Mutational analysis of a nanobody designed against a Streptomyces acyl carrier protein

The target is an acyl carrier protein from Streptomyces, a member of a family that ferries growing acyl chains between enzymes. The site is largely helical, with hydrophobic L37, L39, V40, I43 and I44 lying among polar and charged residues such as K30, S36, E41, E47, E61, D64 and R68. All structures and outcomes here are computed, and none is measured.

Target sequence: MTTVLDRVTQILVSHLGVDEGQVTPDTGFKELGMDSLDLVEIIIRFEEEFASEADSGDEFEITDDQARKITTVDDAVTYLKSRGIQDR

Starting nanobody: QVQLVESGGGLVQAGGSLRLSCAASGFTFDVWRMEWYRQAPGKEREGVSGYIIVGHGTRYADSVKGRFTISRDNAKNTVYLQMNSLKPEDTAVYYCNVGTADEDWNFPAYWGQGTQVTVSA

Folding the sequences together gives this model.
Amino acid sequence: MTTVLDRVTQILVSHLGVDEGQVTPDTGFKELGMDSLDLVEIIIRFEEEFASEADSGDEFEITDDQARKITTVDDAVTYLKSRGIQDR
Amino acid sequence: QVQLVESGGGLVQAGGSLRLSCAASGFTFDVWRMEWYRQAPGKEREGVSGYIIVGHGTRYADSVKGRFTISRDNAKNTVYLQMNSLKPEDTAVYYCNVGTADEDWNFPAYWGQGTQVTVSA
Repeated sequence: MTTVLDRVTQILVSHLGVDEGQVTPDTGFKELGMDSLDLVEIIIRFEEEFASEADSGDEFEITDDQARKITTVDDAVTYLKSRGIQDR
Repeated sequence: QVQLVESGGGLVQAGGSLRLSCAASGFTFDVWRMEWYRQAPGKEREGVSGYIIVGHGTRYADSVKGRFTISRDNAKNTVYLQMNSLKPEDTAVYYCNVGTADEDWNFPAYWGQGTQVTVSA
């Protein structure tokens, strides 16, 4: 069973080059050294990874209001699950 | 000081084409998206086309797919909307909307003043 958290973690590891152990649900994105453009890019990569599973179909997009709310790994996982994405 | 200048609107016959431009300047923060919206008289403003600069995404409203194409010139910090096969229902004021991102994770957005597009039957 691969969780949304597991998949989010792999994207962060791949994009940022951080250790898997640095990534916990409580981990802040600023703590990982991300700037705000990194956040936007990471969310877009999440949307690309999860697009086939989202409840909105091919209209899976970041809004400015959503980007503001995503400051920790758990925020990202919660956002993705709110779009209909589930653990596998 | 942030400035957004739309241009390229005008009067055109149905079936014709126009190219809108949105030139953006004065940002102290990075731009992460540039989008076109339109508002017809008596209607709500609606999204037409978007260009997500981070992640290379583009999207279009269903009503304009295949007829409109968004593009960007990074050197000029300008986004374009090529509008082909125009119909009277495309008549509206077209607005440029730009999203930026700052280091405090605020995502402010800026709007242009709009350019009128009128498509005659």

Each chain is numbered sequentially, without an antibody numbering scheme. Mutations are always in the binder. Each step modifies the best design so far, called the reference, which is initially the starting nanobody.

Step 1 combines D30T in CDR1 with E103D in CDR3. Binder D30 packs against target L37, while E103 only grazes target S36. Against the reference, predicted binding is weaker. The variant has no reliable pose, so its contacts cannot be read and neither mutation can be singled out.

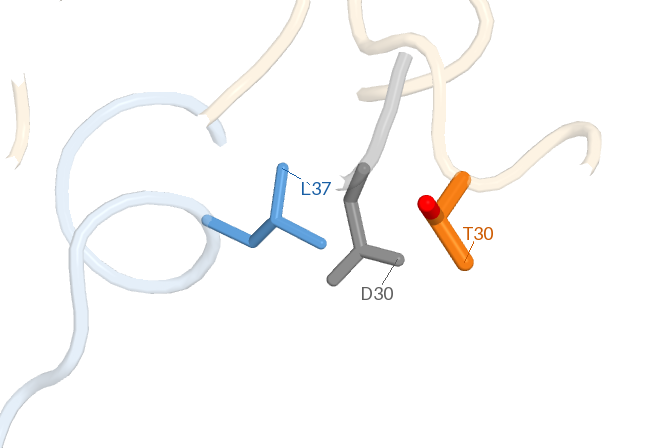
D30T near target L37, overlaid on the earlier pose, with the old side chain gray, the new one orange and target residues blue. Here and below, any dashes link polar atoms that lie close in one sampled model; the text counts only contacts that most of the models share.

Step 2 introduces G55S, D102S and F107Y. Binder G55 brushes target E48, D102 makes a backbone hydrogen bond with target S36, and F107 sits against target S36, L39, V40, D64, A67 and R68. With these mutations, the binder likely ranks below the reference. No dependable pose emerges. The tyrosine hydroxyl may crowd a closely packed position, although the other mutations could equally be responsible.

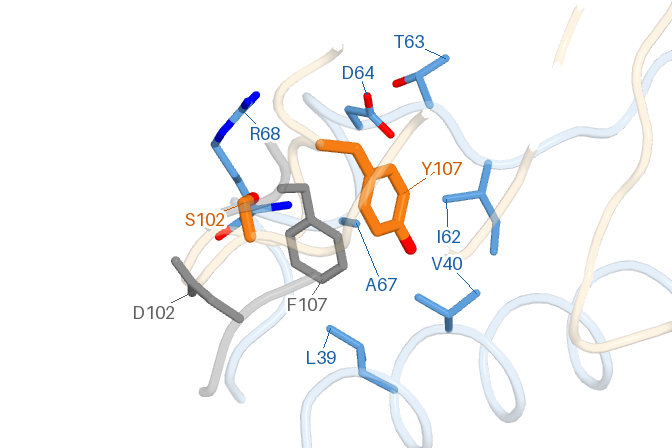
F107Y and D102S, overlaid on the earlier pose, with target L39, V40, D64, A67 and R68.

Step 3 makes D30N, D102N and P108N. The aspartates contact target L37 and S36, respectively, and P108 lightly touches target R68. Given these mutations, the nanobody is expected to bind the target worse. Its placement is uncertain. Losing proline could loosen CDR3, but that effect cannot be separated from the removal of the negative charges.

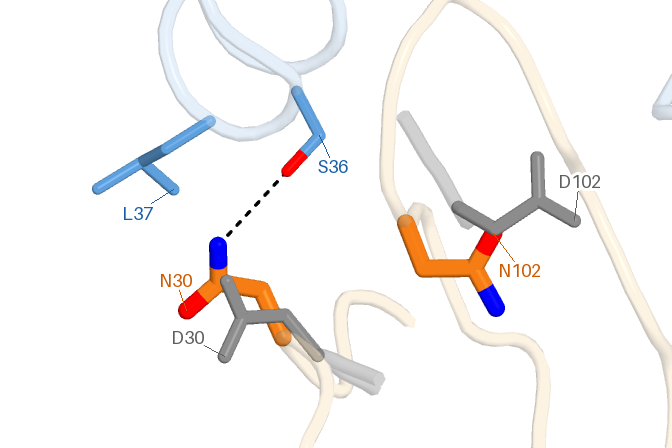
D30N and D102N with target S36 and L37.

Step 4 pairs V54L in CDR2 with E103D. Binder V54 rests on target V40, E41 and I44, and E103 skims target S36. The pair is predicted to bind more weakly than the reference, and no clear pose results. Leucine may reach too far for this helix face, but E103D, shared with step 1, is also a candidate.

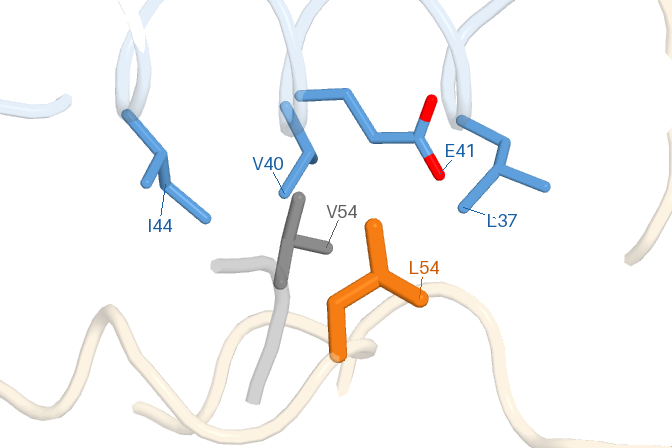
V54L with target L37, V40, E41 and I44.

Step 5 tests D30R with A109P. Binder D30 lies against target L37, and A109 makes marginal contact with target D64. This variant is predicted to rank below the reference as a binder, and its position on the target is unresolved. Arginine may be a poor partner for leucine, or proline may distort the end of CDR3.

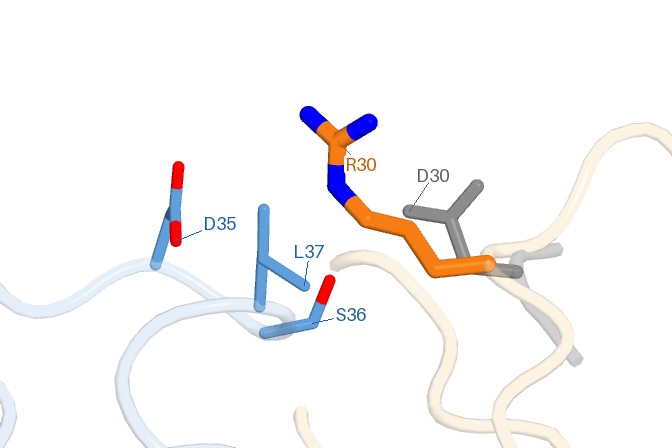
D30R with target D35, S36 and L37.

Step 6 makes D30Q alone, replacing the aspartate that packs against target L37. The nanobody is expected to bind about as well as before. Q30 keeps that packing, and binder A109 gains a backbone hydrogen bond with target D64. The negative charge at position 30 thus appears dispensable, though glutamine offers no clear benefit. The starting design remains the reference.

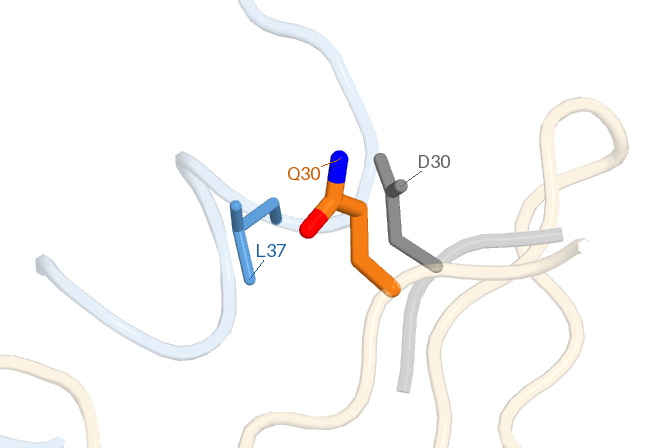
D30Q with target L37.

Step 7 combines D30T, I52N and G99H. Binder D30 contacts target L37, I52 just reaches target I44, and G99 has no persistent contact. Against the reference, predicted binding is stronger, and this variant becomes the new reference. T30 only grazes target L37, N52 packs against target I44, and H99 hydrogen bonds to target D64. Binder R33 exchanges its salt bridge with target D64 for bridges with E47 and E61. Better pairing with the target's acidic residues is a plausible cause, but no single mutation can be credited.

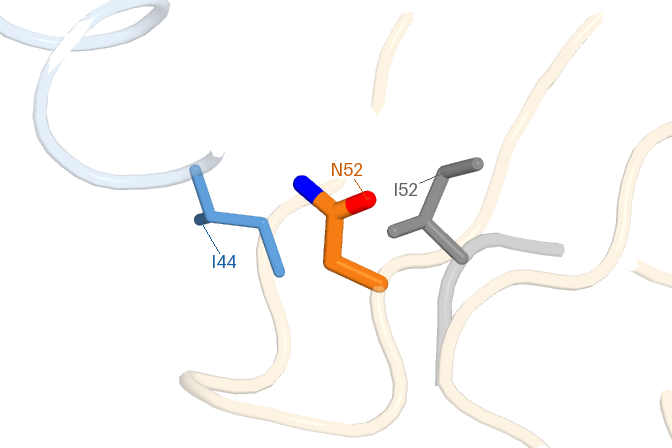
I52N with target I44.

Step 8 introduces N52R and E103L. Binder N52 rests on target I44, and E103 lies at the edge of target S36. With these mutations, the binder likely ranks far below the reference. No reliable pose is found. Despite the acidic residues nearby, arginine may be too long for position 52, and leucine at 103 may leave a hydrophobic group exposed.

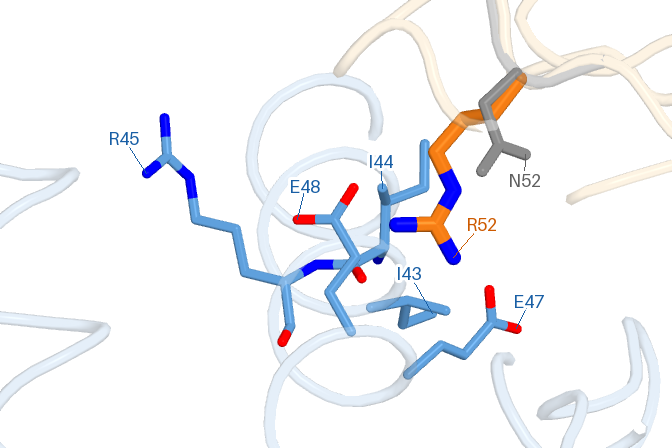
N52R, overlaid on the earlier pose, with target I43, I44, R45, E47 and E48.

Step 9 pairs T30I with F107W. Binder T30 brushes target L37, while F107 lies among target S36, L39, V40, D64, A67 and R68. The nanobody is predicted to bind far worse, and it has no settled placement. Both tyrosine and tryptophan at 107 have now accompanied a predicted loss, suggesting little room beyond a phenyl ring, although neither was tested alone.

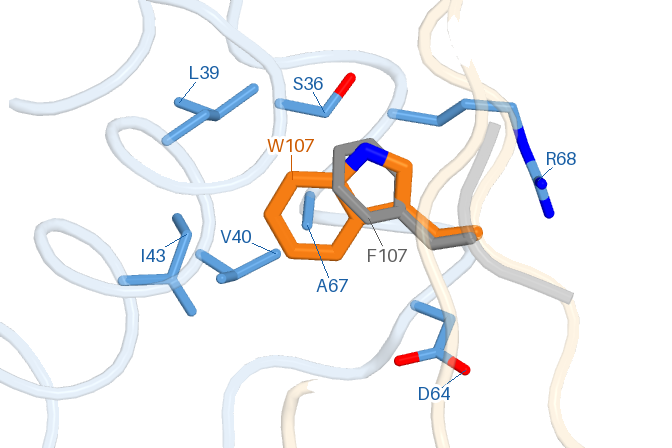
F107W with target S36, L39, V40, I43, D64, A67 and R68.

Step 10 makes N52S and A109P. Binder N52 packs against target I44, and A109 skims target D64. Predicted binding is far weaker than for the reference, with no trustworthy pose. Serine may be too short to reach target I44. Proline, also present in step 5, restricts the backbone and removes its amide hydrogen, which may disturb CDR3.

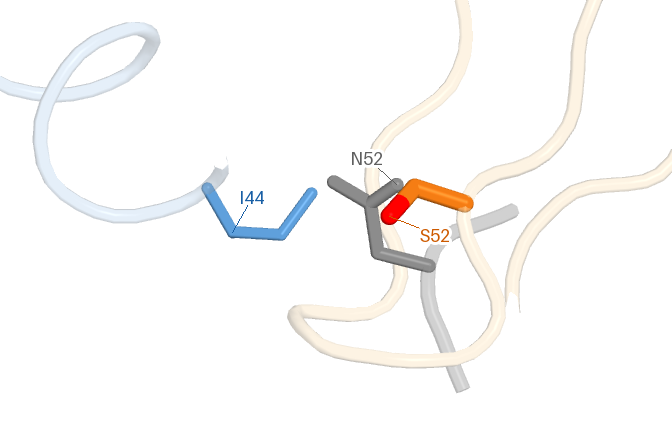
N52S with target I44.

Step 11 tests W105M with N106D. Binder W105 covers target K30, D35, S36 and L39, and N106 lightly touches target R68. The variant likely ranks below the reference, and its binding geometry is uncertain. Flexible methionine may substitute poorly for a flat ring, and any attraction between the new aspartate and target R68 does not appear to compensate.

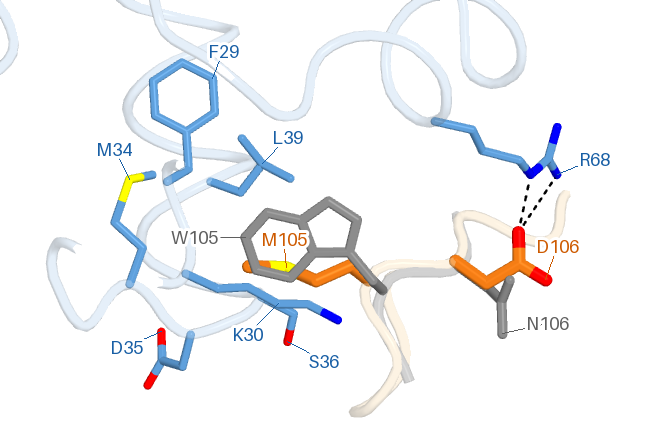
W105M and N106D with target K30, M34, D35, S36, L39 and R68.

Step 12 combines N52I, V54P and A109P. Binder N52 contacts target I44, V54 contacts target E41 and I44, and A109 grazes target D64. Given these mutations, the nanobody is expected to bind far worse. No dependable pose is obtained. Isoleucine at 52 was compatible with the starting pose, so backbone strain from the prolines is the more plausible cause.

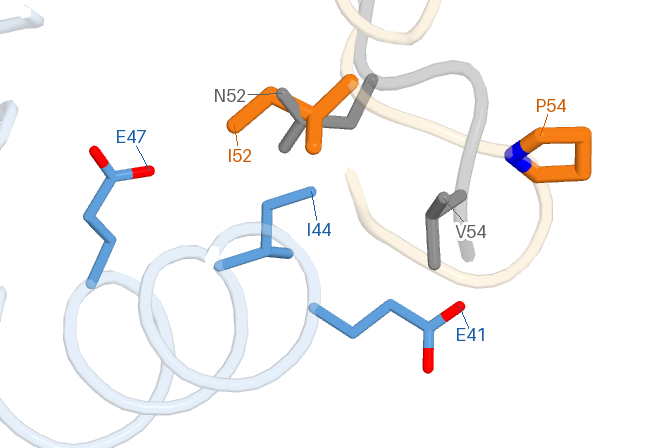
V54P and N52I, overlaid on the earlier pose, with target E41, I44 and E47.

Step 13 introduces A101V and W105F. Binder A101 just reaches target S36 and V40, and W105 lies on target K30, D35, S36 and L39. Against the reference, predicted binding is stronger, and both mutations are carried forward. V101 now packs against target S36 and V40, while F105 keeps the tryptophan's contacts and adds target M34. Binder W32 gains packing with target I43, although D102 loses its backbone hydrogen bond with target S36. Together, the larger aliphatic group and smaller ring probably fit the helix more closely.

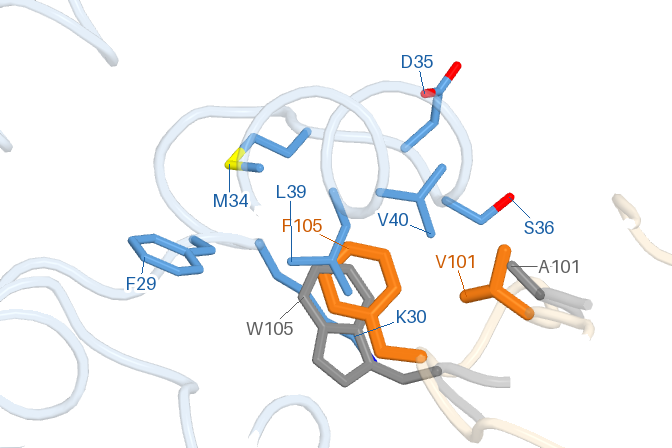
W105F and A101V with target K30, M34, D35, S36, L39 and V40.

Step 14 pairs I53W with V54F. Binder I53 has no lasting target contact, and V54 sits on target E41 and I44. With these mutations, the binder likely ranks far below the reference. The pose is unresolved. Adjacent aromatic rings may overfill CDR2, in line with the predicted loss when position 54 was enlarged in step 4.

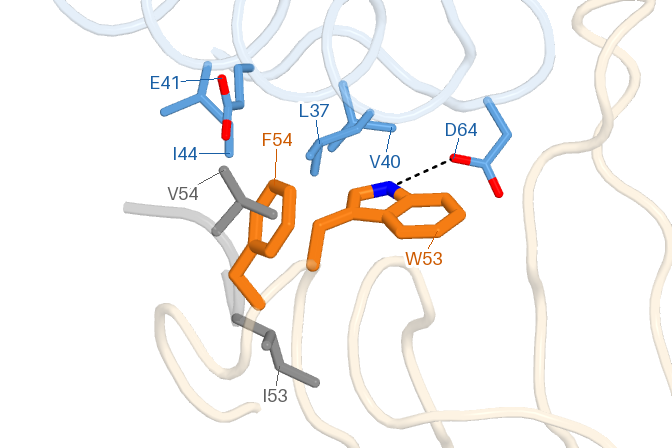
V54F and I53W with target L37, V40, E41, I44 and D64.

Step 15 makes T30I alone, at a threonine that now only brushes target S36. The nanobody is expected to bind the target better, and this variant becomes the reference. I30 packs against target L37, and binder K65 gains a salt bridge with target D58. A larger, nonpolar side chain probably suits the leucine better than threonine does. The result also points to F107W as the liability in step 9, though the background differs.

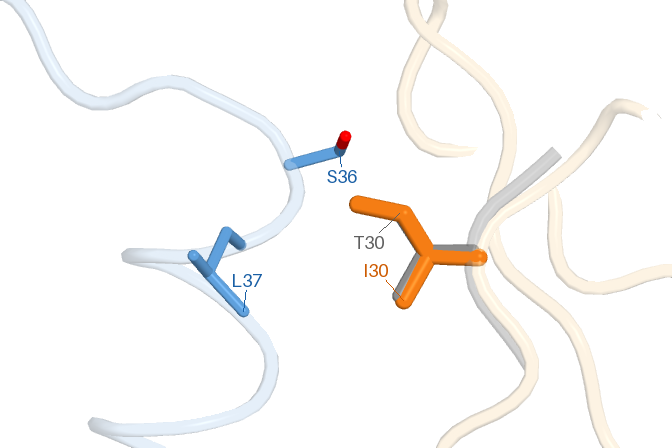
T30I with target S36 and L37.

Step 16 tests D104N with F105H. Binder D104 grazes target K30, and F105 covers target K30, M34, D35, S36 and L39. Predicted binding is weaker than for the reference. N104 has no persistent contact, and H105 loses target M34 and D35. Binder V54 loses target E41, and the salt bridge to target D58 disappears. Binder D102 regains its hydrogen bond, and D62 moves away from the like-charged target E59, but these gains seem insufficient. The smaller, more polar ring probably covers this patch less well, and losing a negative charge near target K30 may contribute.

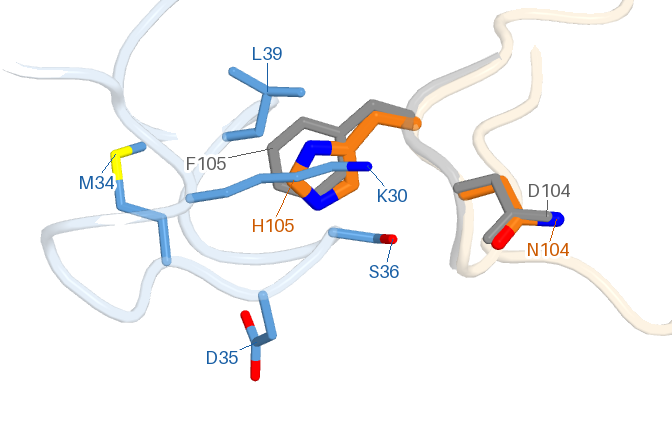
F105H and D104N with target K30, M34, D35, S36 and L39.

Step 17 combines I30V and V101T. Binder I30 rests on target L37, and V101 on target S36 and V40. This variant likely ranks far below the reference. Both new residues keep the same partners, binder F107 gains packing with target V40, and binder D62 again leaves target E59, so the contacts do not explain the drop. Each mutation removes some nonpolar surface, which may matter even when the partners stay the same.

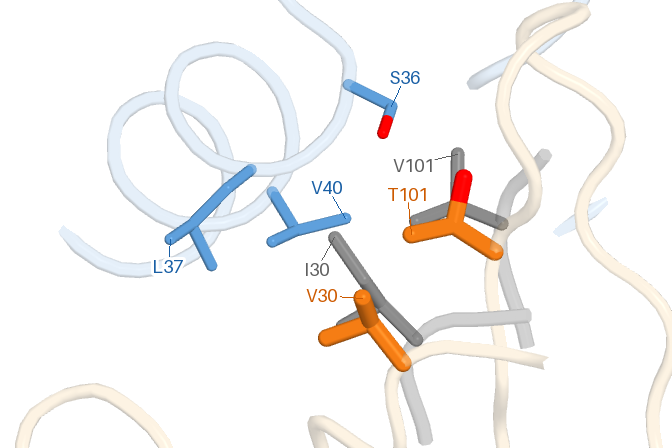
V101T and I30V with target S36, L37 and V40.

Step 18 introduces F29S in CDR1 and Y51I in CDR2, at binder positions with no sustained target contact. Given these mutations, the nanobody is predicted to bind better, and both are carried forward. Neither new residue makes a lasting contact. Binder V54 gains packing with target L37, while R59 loses a salt bridge with target E47. The effect is presumably indirect, perhaps through loop shape, and cannot be assigned to either mutation.

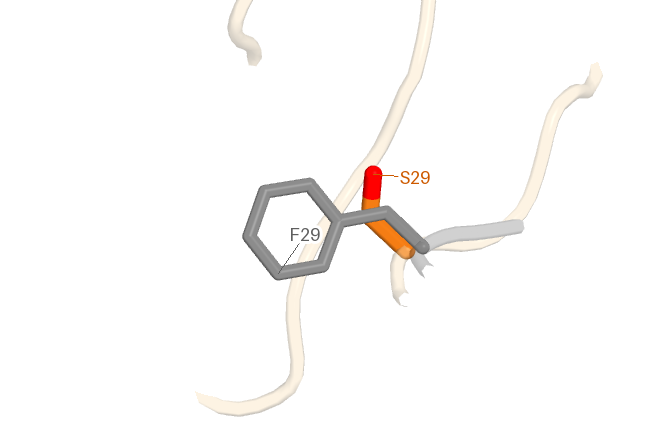
F29S, with no target residue close enough to be drawn.

Step 19 makes E103D alone, shortening a glutamate that skims target S36. Against the reference, predicted binding is weaker, and the mutation is not kept. D103 makes the same marginal contact, so the interface offers no explanation. The isolated result suggests that E103D also contributed to the predicted losses in steps 1 and 4.

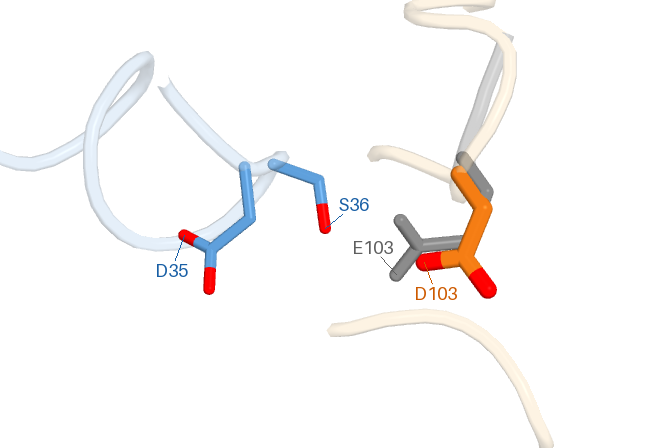
E103D with target D35 and S36.

The best design overall is that of step 18, which carries F29S, D30I, Y51I, I52N, G99H, A101V and W105F. It is predicted to bind far better than the starting nanobody, and its interface is modelled with confidence.

Final nanobody: QVQLVESGGGLVQAGGSLRLSCAASGFTSIVWRMEWYRQAPGKEREGVSGINIVGHGTRYADSVKGRFTISRDNAKNTVYLQMNSLKPEDTAVYYCNVHTVDEDFNFPAYWGQGTQVTVSA

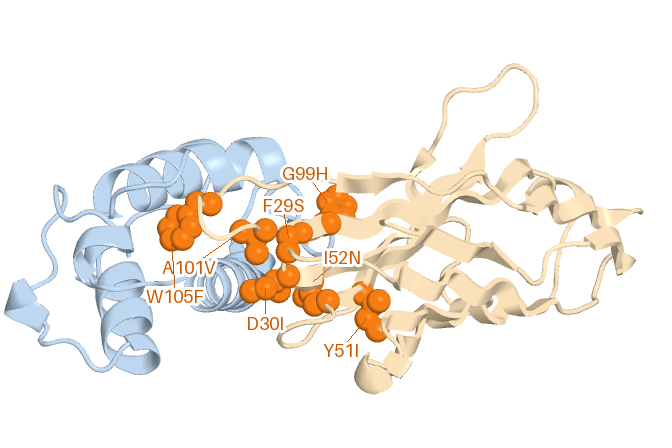
The final complex, with the target pale blue, the binder pale orange and side chains that differ from the start as orange spheres.

For this target, the predictions favor closely fitted hydrophobic side chains along the helix from S36 to I44. Binder I30 covers target S36 and L37, V101 meets target S36 and V40, and compact V54 spans target L37, E41 and I44. Aromatic rings complete this surface, with binder W32 on target V40, I43 and I44, F105 on target K30, D35, S36 and L39, and F107 between target L39, V40 and I43 and the D64 to R68 segment. Binder N52 adds a modestly sized contact with target I44.

At the acidic border, the predictions favor positive charges and hydrogen bonding groups. Binder R33 pairs with target E47 and E61, R59 with target E61, and H99 with target D64. Binder E35 remains close to the like-charged target E61, and its replacement is untested.

The predictions disfavor shortening binder E103. With less certainty, because these mutations came in combinations, they also disfavor enlarging positions 54 or 107, proline at 54 or 109, arginine or serine at 52, methionine or histidine at 105, and reducing the nonpolar surface at 30 and 101.